The chemical problem at this site is to cover greasy helical surfaces while accommodating the charged side chains and exposed backbone of the loops beside them. The target is a group 1 truncated hemoglobin from Actinomycetes, and the binder is a 69-residue minibinder with two helices. All structures and outcomes here come from computation and have not been verified by measurement.

Target sequence: MSTTLERLGGERTVSAVVTRFYAKALADPRLAGYFHGTNIELLRRHQTELFVAALTGDASRREPAESDNSLPGIHHDEYDLVIGYLADALRESSVEEDLLSGVLFVLAPLARDVTTVPAVPG

Starting binder: SEEEKELKKEVLEILIALRAFLKDTISFIRREFGNSPSSRRLISFFQTLAKKVERKKEELEEEIKKEEQ

The predicted pose of the binder on its target:
Amino acid sequence: MSTTLERLGGERTVSAVVTRFYAKALADPRLAGYFHGTNIELLRRHQTELFVAALTGDASRREPAESDNSLPGIHHDEYDLVIGYLADALRESSVEEDLLSGVLFVLAPLARDVTTVPAVPG
Amino acid sequence: SEEEKELKKEVLEILIALRAFLKDTISFIRREFGNSPSSRRLISFFQTLAKKVERKKEELEEEIKKEEQ
Repeated sequence: MSTTLERLGGERTVSAVVTRFYAKALADPRLAGYFHGTNIELLRRHQTELFVAALTGDASRREPAESDNSLPGIHHDEYDLVIGYLADALRESSVEEDLLSGVLFVLAPLARDVTTVPAVPG
Repeated sequence: SEEEKELKKEVLEILIALRAFLKDTISFIRREFGNSPSSRRLISFFQTLAKKVERKKEELEEEIKKEEQ
């Protein structure tokens, strides 16, 4: 029984995907602003560790401290960009094509997915 | 087919991991970057992603459940 991590190509592949995603996202001014003023290097390295843990089946379903009191999230166009860059990073990292296509089909509903910023009164 | 069902289950496992990863990312940003405007903006970025992934995961779970009836 292989872990999901092994199915994706191992820890090196996950590291490459995270690194490539950030290279693309930070180069796009529509997304880069979200990361301005933060320690990107620390974030990226920690995210690699978190993703590996989640993919090994070692992820506890830990619920983070959650605040829904301010929810102007990313716009649907920005979500599409994020998924597109993730797709590019996965493909460039040699993730198996059937798995890649399956993930992207679910995450990137080109015709139907409208990411709407919730209208939350102040 | 059985191959399609197995692939969907593998995709579901990835979505489960992705959701967990996004929530852990939010916790990390809160813990390590504090509550600055930059940190709040980045948290909102990942919160939106986590909510979207959760919805897609639930849709796939329902699809798989219907196929296993």

## Variant 1

Is Leu49Tyr + Lys51Met a stronger or weaker binder than the starting design?

Prediction: Weaker. Binder Leu49 nestles against target Ile74, Tyr79 and Val82. Tyrosine trades Ile74 for Ile83, and binder Ser38 and Thr48 lose hydrogen bonds to the target backbone. Position 51 makes no lasting contact either way, so the bulkier ring is the likelier cause.

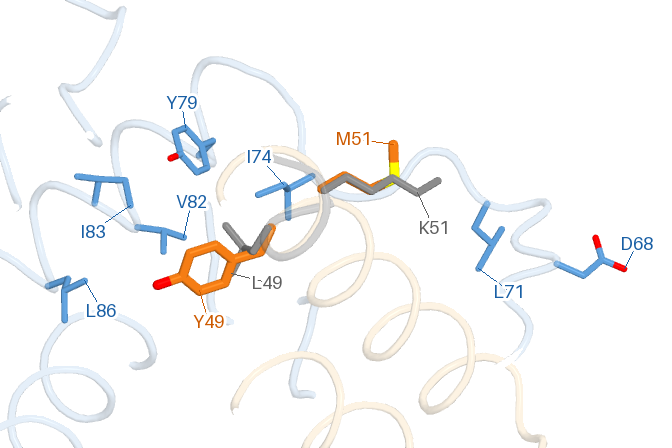
Leu49Tyr + Lys51Met near target Ile74, Tyr79 and Val82, with old side chains gray, new ones orange and target residues blue. Throughout, dashed lines are the polar contacts of just the one model drawn; the text follows the consensus of the predictions, so the two can differ.

## Variant 2

What is the expected binding outcome of Lys56Arg?

Prediction: Probably unchanged binding. The binder's lysine lies against target Val106, Leu107 and Pro109. Arginine hydrogen-bonds to the Val106 backbone and pairs with Asp113, but sheds some packing and approaches the positive Arg112. These effects may cancel.

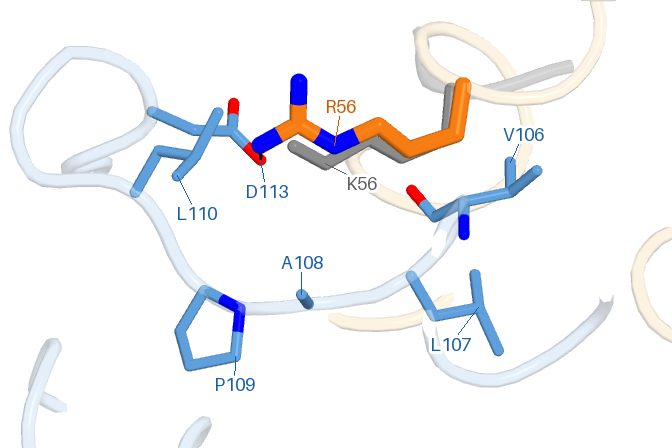
Lys56Arg near target Val106, Pro109 and Asp113.

## Variant 3

Would switching to Asp24Lys + Arg30Tyr improve our hit?

Prediction: No, it is a lateral change. Binder residue 24 rests on target Leu50 with either charge. Arg30 only grazes target Glu66, so little is lost when tyrosine makes no stable contact.

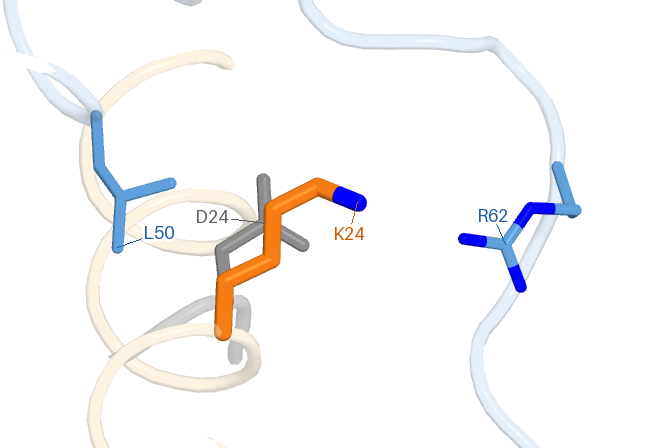
Asp24Lys beside target Leu50 and Arg62.

## Variant 4

Is Ser44Gly a gain or a loss for binding?

Prediction: Seemingly neither. Both residues merely brush the target loop around Pro72. Binder Ile43 and Gln47 pick up loop contacts, perhaps offset by glycine's poor helix-forming tendency.

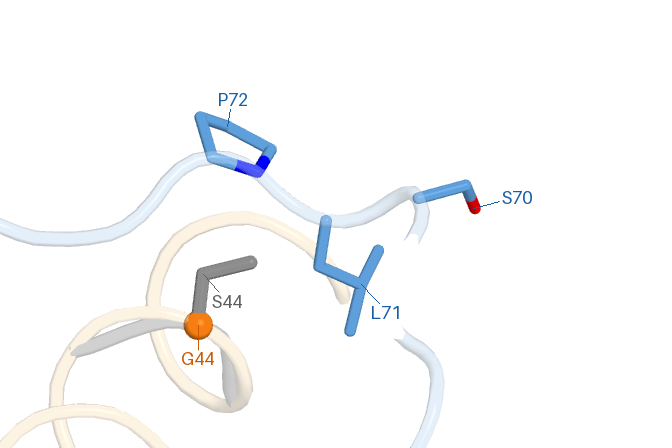
Ser44Gly beside target Ser70, Leu71 and Pro72.

## Variant 5

Would ordering Ile14Asp give me a better binder?

Prediction: No, a far worse one. Binder Ile14 sits among target Thr4, Leu8, Leu99 and Val103. Aspartate holds none of these contacts, and the salt bridge from binder Glu10 to target Arg7 disappears too. This largely hydrophobic patch probably cannot repay the cost of stripping water from a carboxylate.

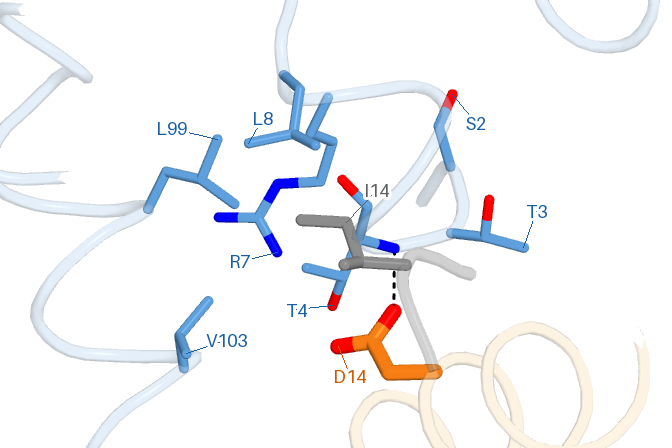
Ile14Asp near target Thr4, Leu8, Leu99 and Val103.

## Variant 6

Val11Tyr + Phe33Ser would impair recognition of the target. True?

Prediction: True, and severely. Binder Val11 fits against target Gly102 and Val103, whereas tyrosine leaves Val103 for Phe105 and Val106. Serine gives up nearly all of Phe33's contact with target Thr38, Asn39 and Leu43. The binder shifts, and its Leu7, Ile14 and Leu15 lose packing. Crowding at 11 or lost surface at 33 could be responsible.

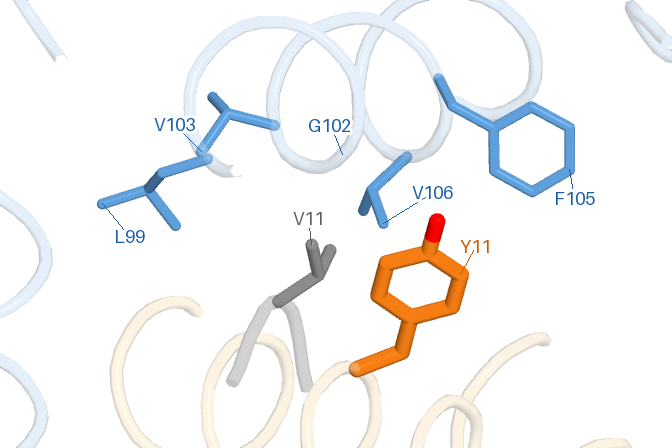
Val11Tyr near target Gly102, Val103, Phe105 and Val106.

## Variant 7

Is Lys52Arg a stronger or weaker binder than the best design so far?

Prediction: Neither, about on par. Both binder side chains lie on target Tyr79. Arginine adds a hydrogen bond to His76, which may be worth little when water offers similar bonds.

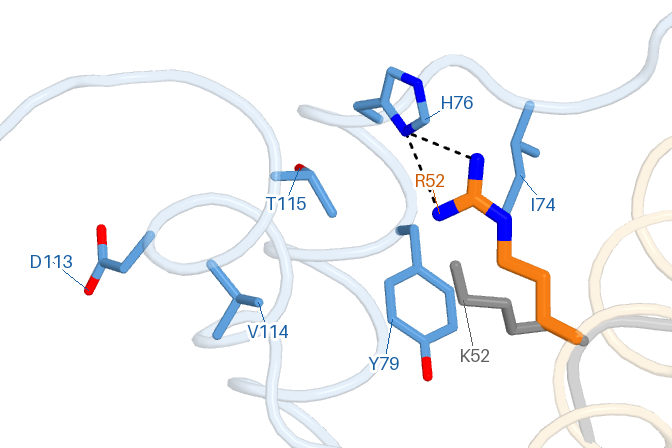
Lys52Arg beside target His76 and Tyr79.

## Variant 8

What is the expected binding outcome of Leu42Ala?

Prediction: Probably unchanged binding. Binder Leu42 contacts target Tyr34, Phe35 and Thr38. With alanine, a backbone hydrogen bond to Tyr34 takes the place of that packing, and binder Arg30 bonds to target Ser67. Such adjustments may compensate for the smaller side chain.

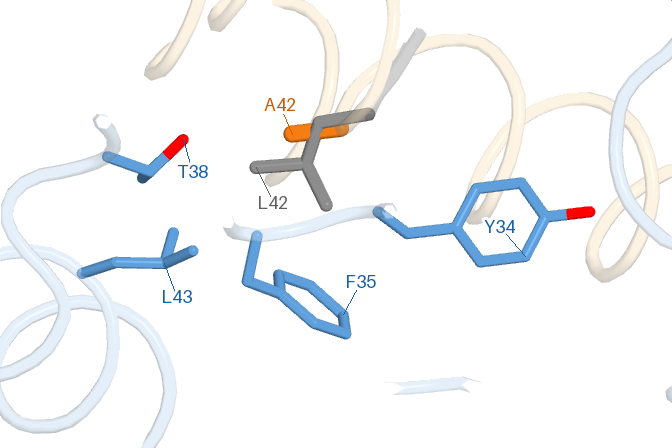
Leu42Ala near target Tyr34, Phe35 and Thr38.

## Variant 9

Would switching to Lys23Ile + Ser38Ala improve our hit?

Prediction: Yes, an improvement. Binder residue 23 exchanges a salt bridge with target Glu63 for packing on Arg62. Ala38 stays against target Gly37 without serine's hydrogen bond to the His36 backbone. Meanwhile, binder Ile16 and Ala20 settle on target Ala59, and binder Asp24 pairs with Arg62. Closer engagement of this loop may explain the gain, though neither replacement can be credited alone. Both are carried forward.

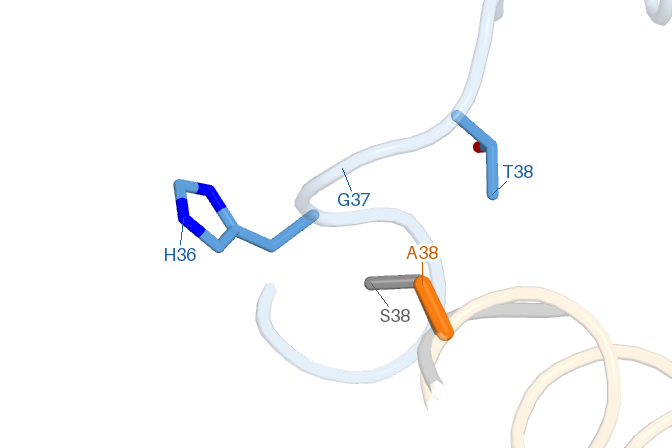
Ser38Ala beside target His36, Gly37 and Thr38.

## Variant 10

Is Phe21Met a gain or a loss for binding?

Prediction: Seemingly a gain. Methionine touches the same target residues as phenylalanine: Gln47, Leu50 and Phe51. Its flexible chain may let the helices seat better, since binder Ala17 now reaches target Phe51, Glu13 reaches target Thr4, and Phe46 reaches target Leu43, although binder Leu18 loosens from Phe51. Met21 joins the best design so far.

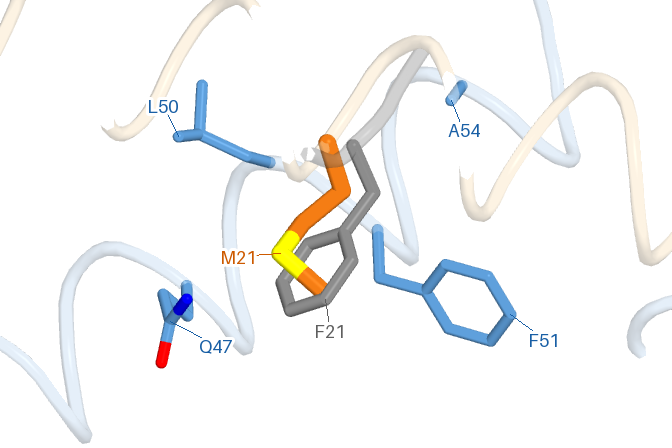
Phe21Met among target Gln47, Leu50 and Phe51.

## Variant 11

Would ordering Phe33Gln + Lys56Arg give me a better binder?

Prediction: No, an equivalent one. Binder Gln33 loses target Asn39 and Leu43 but keeps Thr38 and hydrogen-bonds to it. Arg56 moves from target Val106 and Leu107 to Pro109 and the Ala108 backbone. A ring at 33 thus seems dispensable, which casts suspicion on Tyr11 in variant 6, though serine may simply be too short.

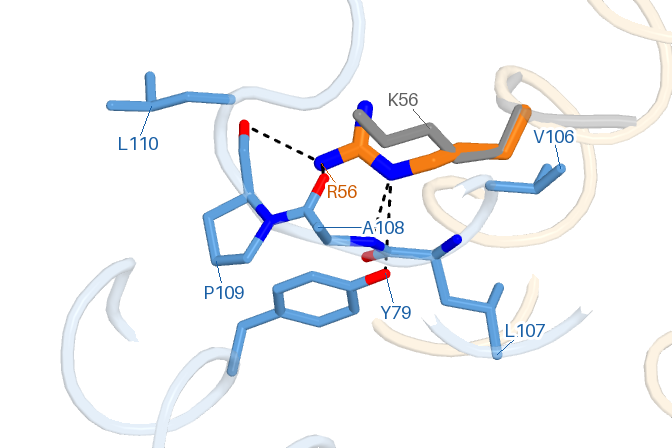
Lys56Arg near target Val106, Leu107, Ala108 and Pro109.

## Variant 12

Ala20Gln + Thr48Ser would impair recognition of the target. True?

Prediction: Not true; recognition stays steady. Binder residue 20 leaves target Ala59 and Arg62 to contact Ala54 and hydrogen-bond to the Ser60 backbone. Ser48 retains threonine's packing on target Gly73 and Ile74 and its bond to the Ile74 backbone, suggesting that the methyl group adds little.

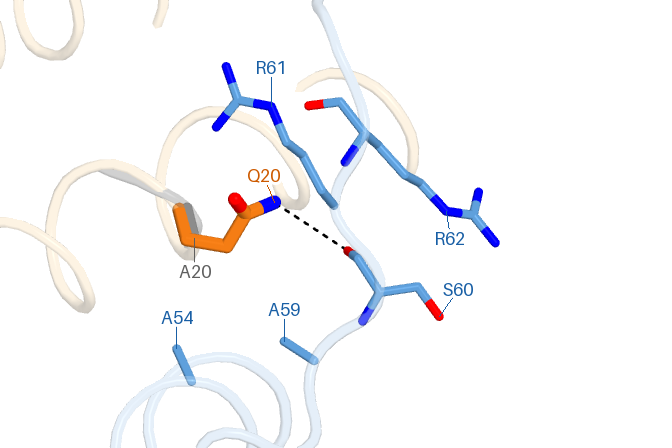
Ala20Gln near target Ala54, Ala59, Ser60 and Arg62.

## Variant 13

Is Ala20Gln alone a stronger or weaker binder than the best design so far?

Prediction: Neither, about level. Glutamine now rests on target Arg61 instead of Ala59 and Arg62. Binder Asp24 loses its salt bridge to Arg62, while binder Leu18 regains target Phe51. The loop seems adaptable, and that salt bridge is apparently not essential.

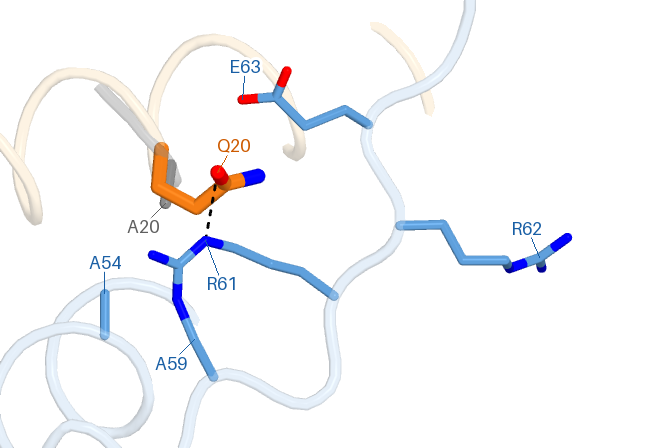
Ala20Gln near target Ala59, Arg61 and Arg62.

## Variant 14

What is the expected binding outcome of Leu7Ile + Met21Phe?

Prediction: Probably diminished binding. Binder Leu7 lies on target Asp98 and Leu99, but isoleucine only skims Asp98. Phe21 keeps methionine's partners, yet binder Ala17 loses target Phe51, and Glu13 and Ile14 lose target Thr4. This agrees with variant 10 in favoring methionine, although Ile7 may share the blame.

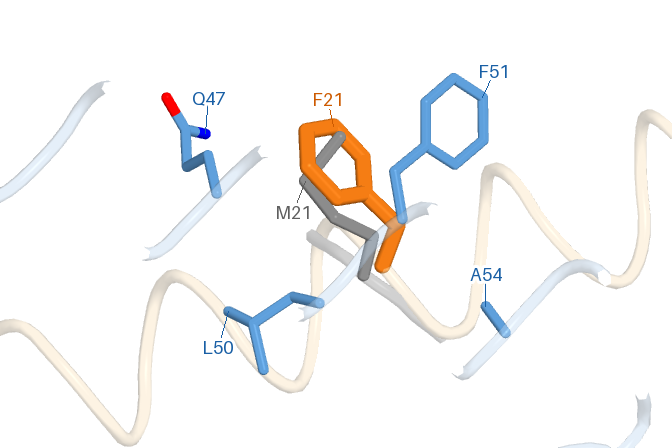
Met21Phe among target Gln47, Leu50 and Phe51.

## Variant 15

Would switching to Ile16Arg + Leu18Lys improve our hit?

Prediction: No, it is a sideways move. Binder Arg16 loosens isoleucine's contact with target Ala59 and Ser60. Residue 18 only grazes target Phe51, before and after. Unlike aspartate at 14, these long side chains can probably keep their charges in water.

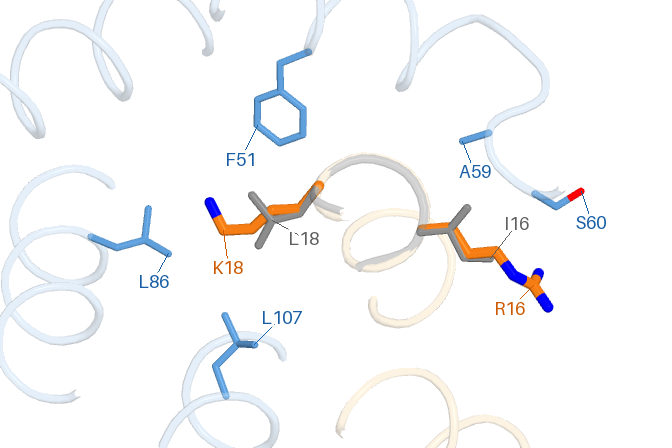
Ile16Arg + Leu18Lys near target Phe51, Ala59 and Ser60.

## Variant 16

Is Ala17Trp + Leu42Tyr a gain or a loss for binding?

Prediction: Seemingly a large loss. Binder Ala17 tucks against target Phe51, Ala54 and Leu55. Tryptophan keeps Phe51 but turns to Leu50, Leu86 and the Gln47 backbone, while binder Ile14, Ala20 and Met21 each lose packing. Tyr42 trades target Phe35 and Thr38 for Tyr34. Crowding at 17 is plausible, but neither replacement is tested alone.

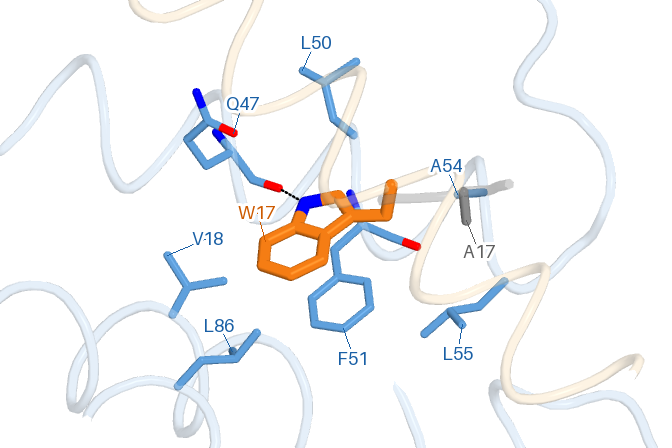
Ala17Trp near target Gln47, Leu50, Phe51, Ala54 and Leu86.

## The resulting design

The best design overall is variant 10, which carries Phe21Met + Lys23Ile + Ser38Ala. It is predicted to bind far better than the start, with a confidently modelled interface.

Final binder: SEEEKELKKEVLEILIALRAMLIDTISFIRREFGNSPASRRLISFFQTLAKKVERKKEELEEEIKKEEQ

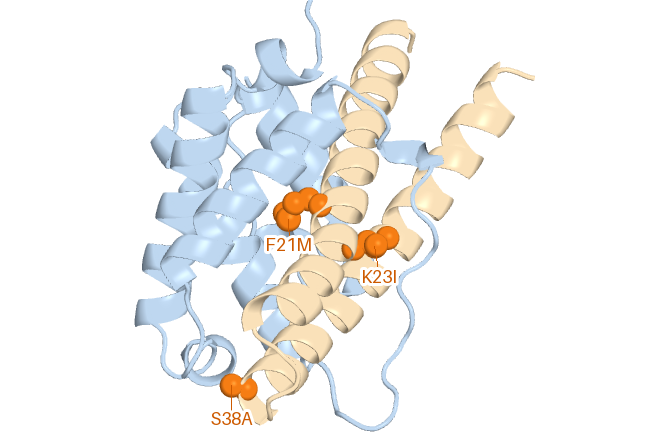
The final complex, with the target pale blue, the binder pale orange and the side chains that differ from the start as orange spheres.

## What this target wants

The predictions favor a closely fitted nonpolar face on the binder's first helix. Position 14 calls for a hydrophobic side chain, such as isoleucine, against target Leu8, Leu99 and Val103. Position 21 does better with flexible methionine than phenylalanine beside target Leu50 and Phe51. Ile23 and Ala38 are favored as a pair.

Evidence from paired replacements more tentatively supports leucine at 7, compact valine at 11, small alanine at 17 and, on the second helix, leucine at 49. Binder Leu15, Phe28 and Phe45 also line the interface but are untested.

Binder positions 16, 18, 20, 24, 30, 44, 48, 52 and 56 tolerate the replacements tried, as 33 does glutamine and 42 does alanine. New hydrogen bonds or salt bridges from 52 and 56 bring no predicted gain. The predictions argue against a carboxylate at 14 and, less certainly, against large aromatic rings at 11, 17, 42 and 49.